Designing a minibinder against a non-heme haloperoxidase

The target was a non-heme haloperoxidase from Flavobacteriaceae: MSFIETTSVEKEKPIKLFYEDYGKGKPVILIHGWPLSHRMWEYQIETLVNEGFRVIAYDRRGFGDSDKPWEEYNYDILAKDLHDIIEKLTLTQVSIIGFSMGGGEVARYIGKYGTKKLLKAGLISAVPPYMLKTKDNPEGIEEDVFEGFKKEIRKDRAAFLENFGQQFVNFEENKDKVSKQQLHYCWTIATKASAKATLDCIDAFGYTDFREDLKKFDIPTLVVHGDADEIVPIKTAGEKSDNMLSNSTYKVIEGGPHGIVFTHKEQVNKIVVDFLKS

The starting binder was: SSASSKIASLLFFARKLLKQARNVAEASRNGGGGEDNREYVAKLLERAAKLLERAREIEEEERR

Here is the predicted structure of the unmutated complex.
């Protein structure tokens, strides 16, 4: 098991992040979504390593095999964790790809630290630019959706996670693309997260505005989004990100739910490989 | 219990989809993109109806 000691501490001990590092070649960091872990990247990791990339997949603080501090879970700290990984592994010319919540780490990292260490960026079903409905973000999601998630998690987190998994992949519509066993596996991954991190990260992805961070993107950036995504609607997120980015490659997965890395894994894999090789 | 939790979740997401449809429709009145947005709104409404139907099916199964 491999860990990075971050520059952040809890009770005077460094917070440690679990990661896997496979293959040789140009480095790619994969940043998982809420409430999963690096394990959600299983099908992407194999494909990318076989295509000649070095793949680094880490677990966000509070998730998977990483340390589970009680605080903090905001995007400044989450981006600092990504920065620590890049610096501690001495990476340059690295591509960073975030799924859902993980797209926020990509955006905030670029906003805070720039692109000098980066080759390319990727946003898959990702939360930028801004999920919250406001006067100047009218296609956003109402606050009561995020507060509703927190309420149901506090009531029965295990039941919430099972039901959320159904909507994550639009299971009734995608039974031919994802099995009940895959959903159960994702559920086991999700239940390993700390309850506190699960709750606090809703505030992070629901309420953080990345619109200024997106203006700092000056490298080729992939945007992949399903047009049937019911968790992170394409009109709120992927479509707007593509419109704001000066050098984006935009791929819409027709009929794709939120969990396109599972339901449309061959299509997503081809898109990512082609983009990284372009 | 389990069925009750599933029904509540389906209703929650159906309401989320209906709110999203309203928000897209309202934004379109000011910004254009009407044909694509009307089609997207129609898909959201259809999907919300499917979630409500699924909730009703589970409710009927629970009574048996």
């Amino acid at each position: 098991m491999s860990f990075i000691e971050t520059t952040s501490v809890e009770k005077e001990k460094p917070i440690k992040l679990f990661y896997e590092d496979y293959g040789k070649g140009k480095p790619v960091i994969l940043i998982h979504g809420w409430p999963l872990s690096h394990r959600m990247w299983e099908y992407q990791i194999e494909t990318l390593v076989n295509e000649g990339f070095r793949v680094i997949a880490y677990d966000r603080r509070g998730f998977g095999d990483s340390d589970k501090p009680w605080e903090e879970y905001n995007y400044d700290i989450l981006a600092k964790d990504l920065h620590d990984i890049i610096e501690k592994l001495t990476l340059t010319q690295v591509s960073i790809i975030g799924f859902s919540m993980g797209g926020g780490e990509v955006a905030r990292y670029i906003g805070k630290y720039g692109t000098k260490k980066l080759l390319k960026a990727g946003l898959i079903s990702a939360v930028p630019p801004y999920m919250l409905k406001t006067k100047d973000n009218p296609e956003g999601i109402e606050e009561d959706v995020f507060e509703g998630f927190k309420k149901e998690i506090r009531k029965d987190r295990a039941a919430f996670l099972e039901n959320f998994g159904q909507q994550f992949v639009n299971f009734e519509e995608n039974k031919d693309k994802v099995s009940k066993q895959q959903l159960h596996y994702c559920w086991t991954i999700a239940t390993k997260a700390s309850a506190k991190a699960t709750l606090d990260c809703i505030d992070a992805f629901g309420y953080t505005d990345f619109r200024e961070d997106l203006k700092k993107f000056d490298i080729p950036t992939l945007v992949v989004h399903g047009d049937a995504d019911e968790i992170v609607p394409i009109k709120t997120a992927g479509e707007k990100s593509d419109n704001m980015l000066s050098n984006s490659t935009y791929k819409v997965i027709e009929g794709g739910p939120h969990g396109i890395v599972f339901t449309h894994k061959e299509q997503v894999n081809k898109i990512v490989v082609d983009f990284l090789k372009s | 219990s389990s069925a009750s939790s599933k029904i509540a979740s389906l209703l929650f997401f159906a309401r989320k989809l209906l709110k999203q449809a309203r928000n897209v429709a309202e934004a379109s009145r000011n910004g254009g993109g009407g044909e694509d947005n009307r089609e997207y709104v129609a898909k959201l409404l259809e999907r919300a109806a499917k979630l409500l139907e699924r909730a009703r099916e589970i409710e009927e199964e629970e009574r048996r």

Every verdict on binding here came from evaluating a predicted structure, so neither the structures nor the outcomes were measured.

1. We begin with S9D, K19R, Y40Q and R47L, a variant predicted to bind far more weakly than the starting design. It could not be placed reliably on the target, leaving only the old contacts to reason from. The binder's Tyr40 had rested against the target's Ile234 and Lys235, and its Arg47 had formed salt bridges to Glu173 and Glu230. Leucine cannot pair with those acids, which may have contributed.

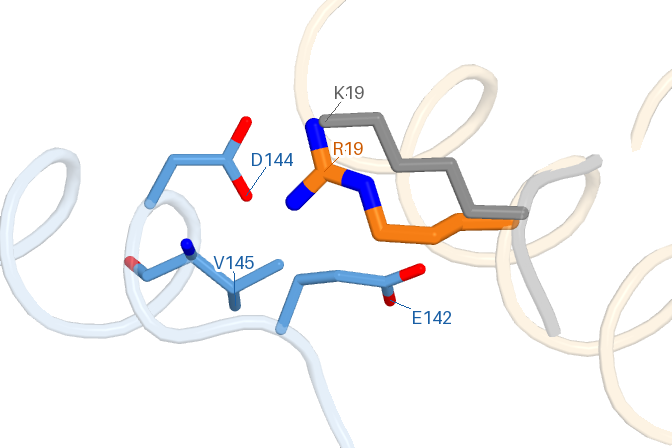
K19R on the earlier pose near target Glu142 and Asp144, with the old side chain gray, the new one orange and target residues blue. Here and below, any dashes link polar atoms that lie close in one sampled model; some don't hold up in repeat predictions, and the text doesn't count them.

2. K6L, N23R, E26L and R54E brought a large predicted loss, again without a trustworthy placement. Of the binder residues replaced, only Asn23 had been closely engaged, hydrogen bonding to the target's Lys133, Glu142 and Gly140 backbone. A long, positive arginine plausibly fitted badly beside that lysine.

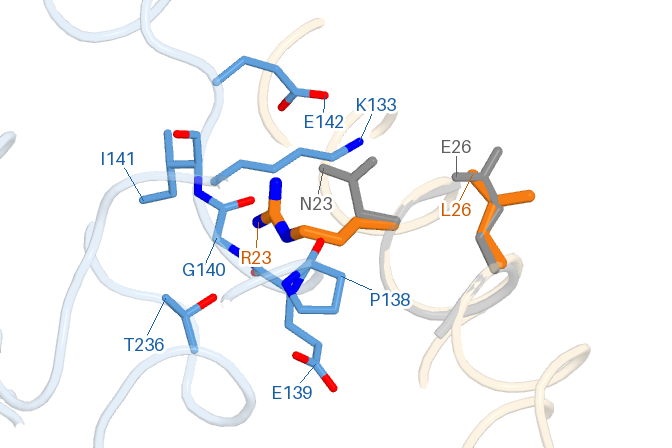
N23R and E26L on the earlier pose, near target Lys133, Gly140 and Glu142.

3. With F12R, K16E, E26Q and R47L, the design was expected to be a much weaker binder. Its position on the target was uncertain. Binder Phe12 had covered the target's Val145, Gly148 and Phe149, a nonpolar patch ill suited to arginine. Binder Lys16 had hydrogen bonded to the target backbone at Glu230 and Ile231, a donor role glutamate cannot fill.

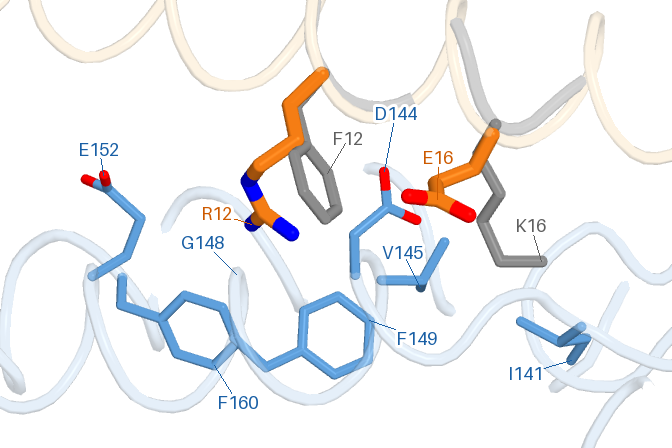
K16E and F12R on the earlier pose, near target Val145, Gly148 and Phe149.

4. Next came K6L, R22Y, N23E and R47H, predicted to bind much more weakly. Binder Tyr22 gave up the arginine's salt bridge to target Glu142, while binder Glu23 paired with the target's Lys133 but sat close to that same acid. Binder His47 offered hydrogen bonds in place of salt bridges, and the whole binder shifted. Poorer charge matching was a likely cause.

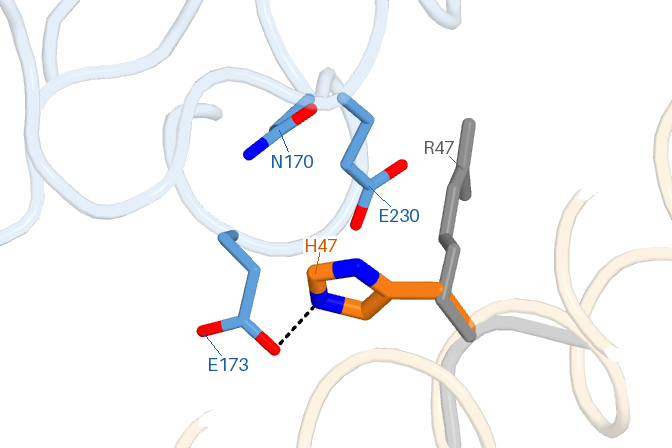
R47H near target Glu173 and Glu230, with the old binder overlaid on the new pose.

5. The substitutions Q20M, E26R, K50V and R54Q gave a predicted loss. Binder Met20 still touched the target's Pro233, but lacked glutamine's hydrogen bonds to Thr236 and the Glu139 backbone. Binder Val50 dropped the salt bridge to target Glu173. Polar contacts had apparently been surrendered for little in return.

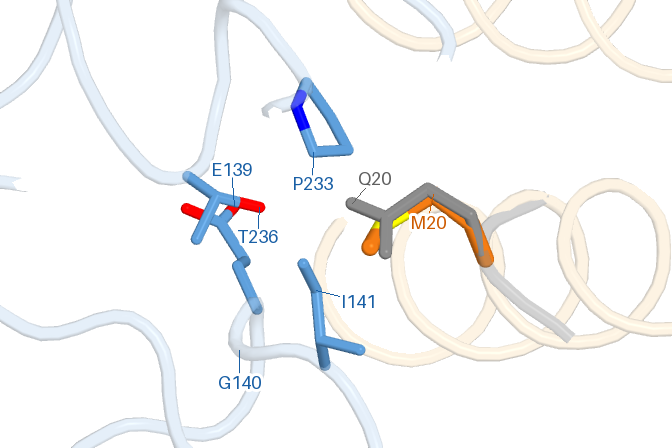
Q20M beside target Glu139, Pro233 and Thr236.

6. For K6E, K16L, L17Y and A27V, the predicted loss was large. Binder Leu16 traded hydrogen bonds to the target backbone for contact with Phe149, and binder Tyr17 hydrogen bonded to the target's Gln167 and Glu230. But the binder moved, taking its Ser5 off target Asn163 and its Phe12 off target Val145, which perhaps outweighed the new contacts.

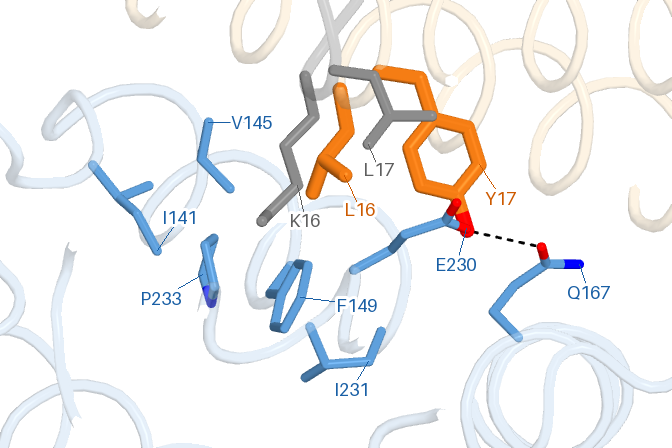
K16L and L17Y among target Val145, Phe149, Gln167 and Glu230.

7. The variant with Q20F, D36R, L51K and E57R was predicted to bind more tightly, and replaced the starting design as the running best. Binder Phe20 lost glutamine's hydrogen bonds but spread across the target's Glu139, Gly140, Pro233, Lys235 and Thr236, reaching more widely than methionine had. Where binder Leu51 had only grazed target Gln167, lysine hydrogen bonded to it and paired with target Glu230. Either change could explain the gain, whereas neither new arginine made lasting contact. All four substitutions were carried forward.

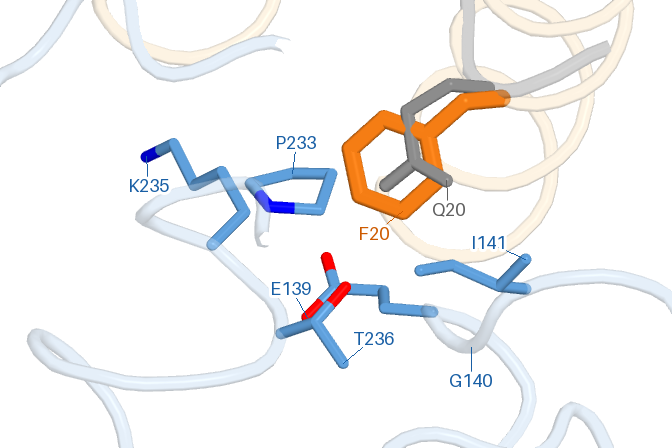
Q20F among target Glu139, Gly140, Pro233, Lys235 and Thr236.

8. Adding F13E, K19P, Y40L and R54K produced a large predicted loss against the new running best, with no dependable bound arrangement. Binder Phe13 had nestled against the target's Phe149, Gln167 and Ile231, a largely nonpolar site where a charge would probably be costly. Proline at position 19 may also have distorted the binder's first helix.

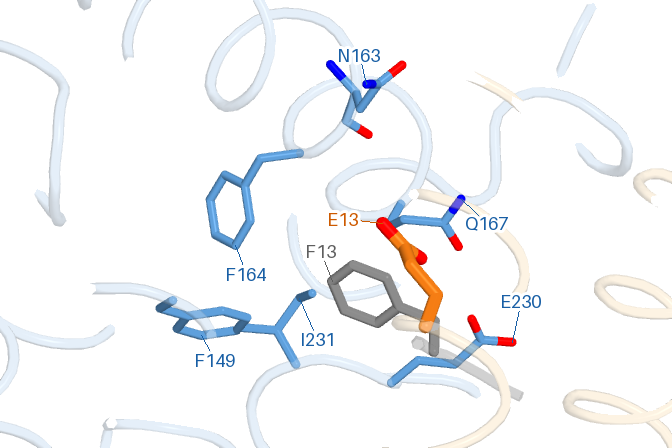
F13E on the earlier pose, near target Phe149, Gln167 and Ile231.

9. R15F, L17K, N23S and R47S were expected to make a far weaker binder. Binder Ser23 still reached the target's Lys133 but no longer the Gly140 backbone, and binder Ser47 left target Ala228, hydrogen bonding to Glu230 instead. The short serines may have cost more than was recovered by new salt bridges, such as binder Lys17 to target Glu230.

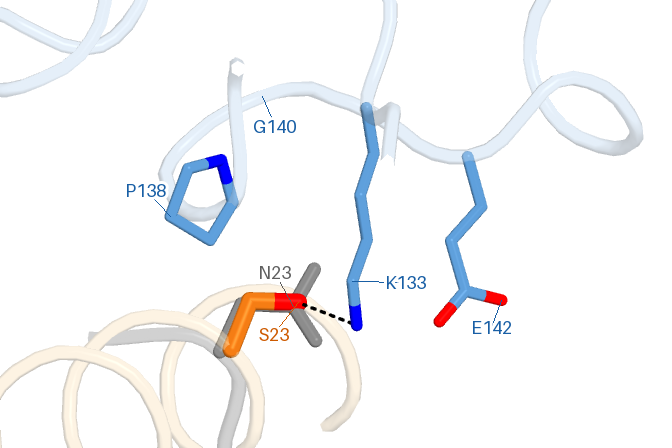
N23S near target Lys133, Gly140 and Glu142.

10. Combining S5W, K16I, F20N and V24P led to a steep predicted loss. Binder Asn20 only skimmed the surface that phenylalanine had covered. Binder Trp5 found new packing but lost serine's hydrogen bonds to target Asn163, while binder Ile16 kept only the contact with target Val145. A proline within the helix probably added strain.

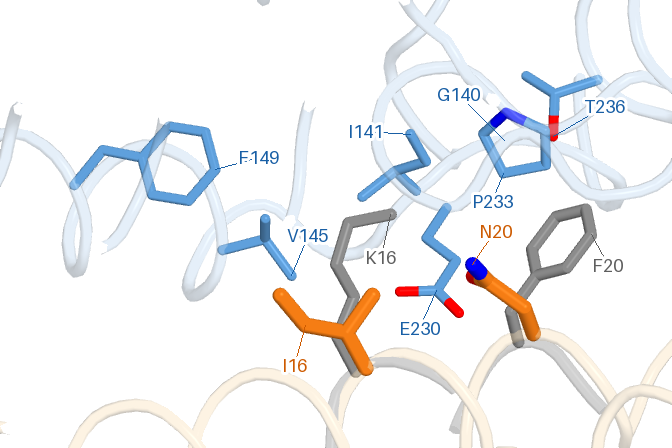
F20N and K16I near target Val145, Pro233 and Thr236.

11. A variant carrying F12L, N23S, A27M and R54Y was predicted to bind far more weakly. No reliable complex emerged, so the cause stayed uncertain. It shortened the binder's well-engaged Phe12 and Asn23, and removed its Arg54, which in the running best paired with target Glu172.

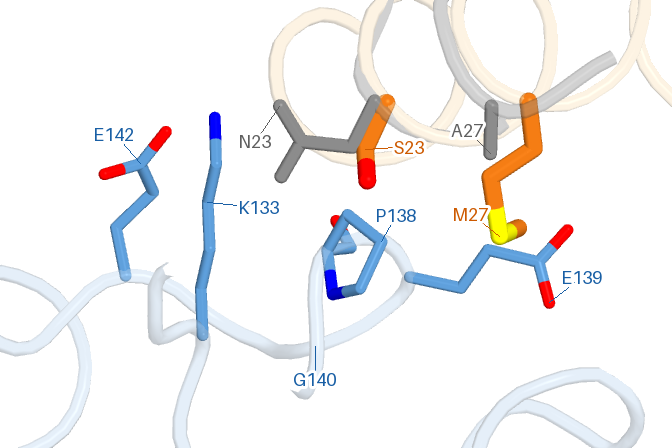
N23S and A27M on the earlier pose, near target Lys133, Glu139 and Gly140.

12. K16A, N30R, G31R and N37D brought a predicted gain, and all were kept in the running best. Binder Arg31 made a salt bridge to target Glu139 where glycine had offered no steady contact, although it also approached the target's positive Lys235. Binder Asp37 turned a hydrogen bond with that lysine into a salt bridge, while binder Arg30 remained unengaged. The new charge pairs may have driven the gain. Notice that binder Ala16 gave up lysine's hydrogen bonds to the target backbone, so these were dispensable here.

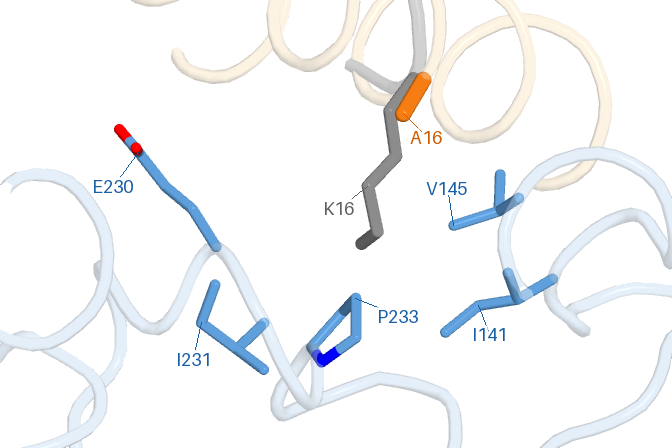
K16A near target Val145, Glu230 and Ile231.

13. After K19R, D37Q, K50V and K51N, the design was expected to be a weaker binder. Binder Arg19 added a salt bridge to target Glu142, but binder positions 37, 50 and 51 lost theirs to the target's Lys235, Glu173 and Glu230, respectively. The hydrogen bonds from the neutral Gln37 and Asn51 seemed an inadequate replacement.

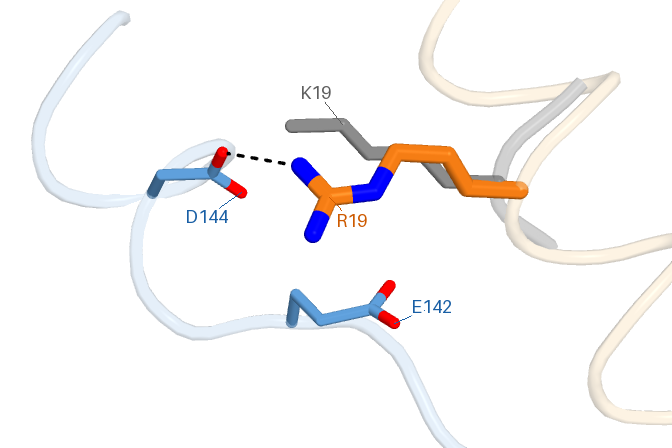
K19R beside target Glu142 and Asp144.

14. S9M, F12W, A27H and R47N resulted in a large predicted loss. Binder Met9 gained contact with target Phe160, and binder His27 kept alanine's partners. However, binder Trp12 no longer lay against target Gly148, and binder Asn47 lost arginine's packing against the target's Ala228 and Glu230. A bulkier ring at 12 or a shorter reach at 47 could have been responsible.

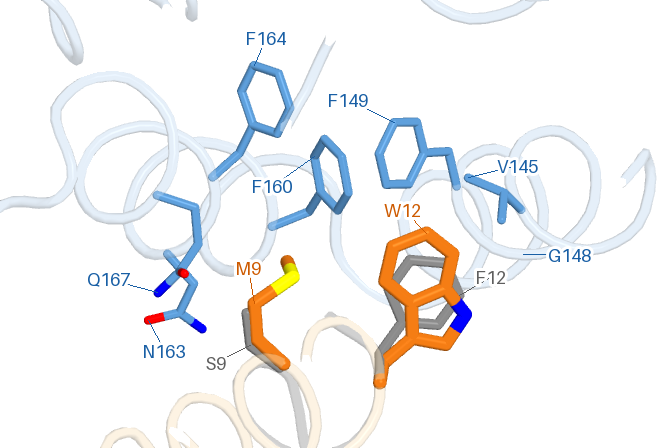
F12W and S9M near target Gly148, Phe149, Phe160 and Asn163.

15. With S9Y, F12L, R31N and Y40R, the binder was predicted to bind much more weakly than the running best. Its Tyr9 added contacts with the target's Phe160, Phe164 and Gln167, but its Leu12 lost target Val145 and its Asn31 lost the salt bridge to target Glu139. Binder Arg40 left the target's Ile234 and, despite pairing with Glu239, put a positive charge beside Lys235. These costs presumably exceeded the benefit of extra packing.

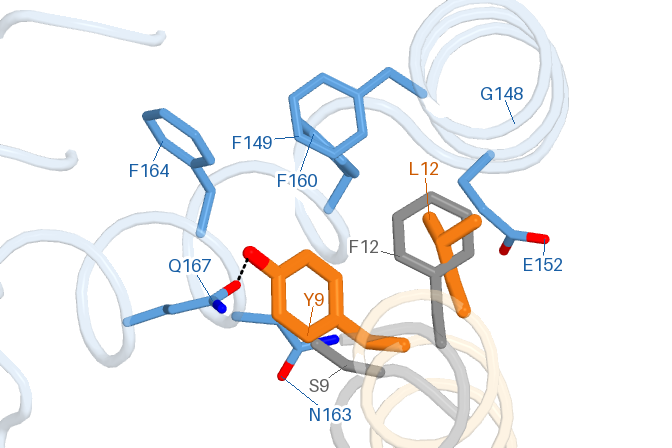
F12L and S9Y near target Phe149, Phe160, Phe164 and Gln167.

The best design overall was variant 12, carrying K16A, Q20F, N30R, G31R, D36R, N37D, L51K and E57R: SSASSKIASLLFFARALLKFARNVAEASRRRGGGERDREYVAKLLERAAKKLERARRIEEEERR

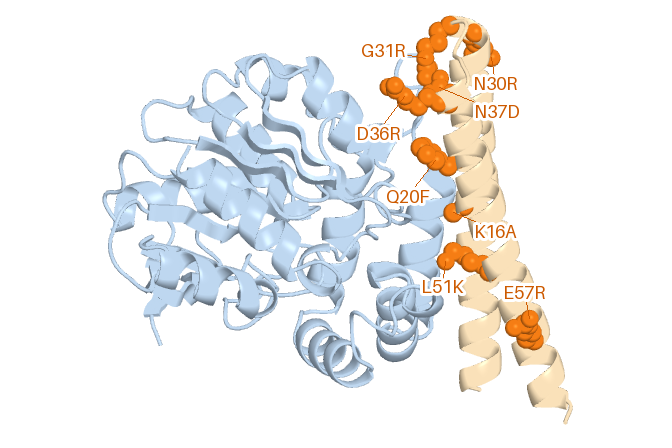
The final complex, with the target pale blue, the binder pale orange and side chains that differ from the start as orange spheres.

So what did this target want? Substitutions always came in groups, so each preference is an inference. On the binder's first helix, the predictions favored phenylalanines at 12 and 13 around target Phe149, another at 20 over target Pro233, and asparagine at 23 for hydrogen bonds to the target loop around Gly140. Position 16 could be as small as alanine.

Around that core, the predictions favored complementary charges: binder Arg31, Lys50, Lys51 and Arg54 facing the target's Glu139, Glu173, Glu230 and Glu172, binder Asp37 facing target Lys235, and a long arginine at 47 lying against target Glu230. They disfavored variants that put charges in the aromatic core or proline in the first helix, replaced the binder's Phe12, Asn23 or Arg47, or traded established salt bridges for neutral side chains.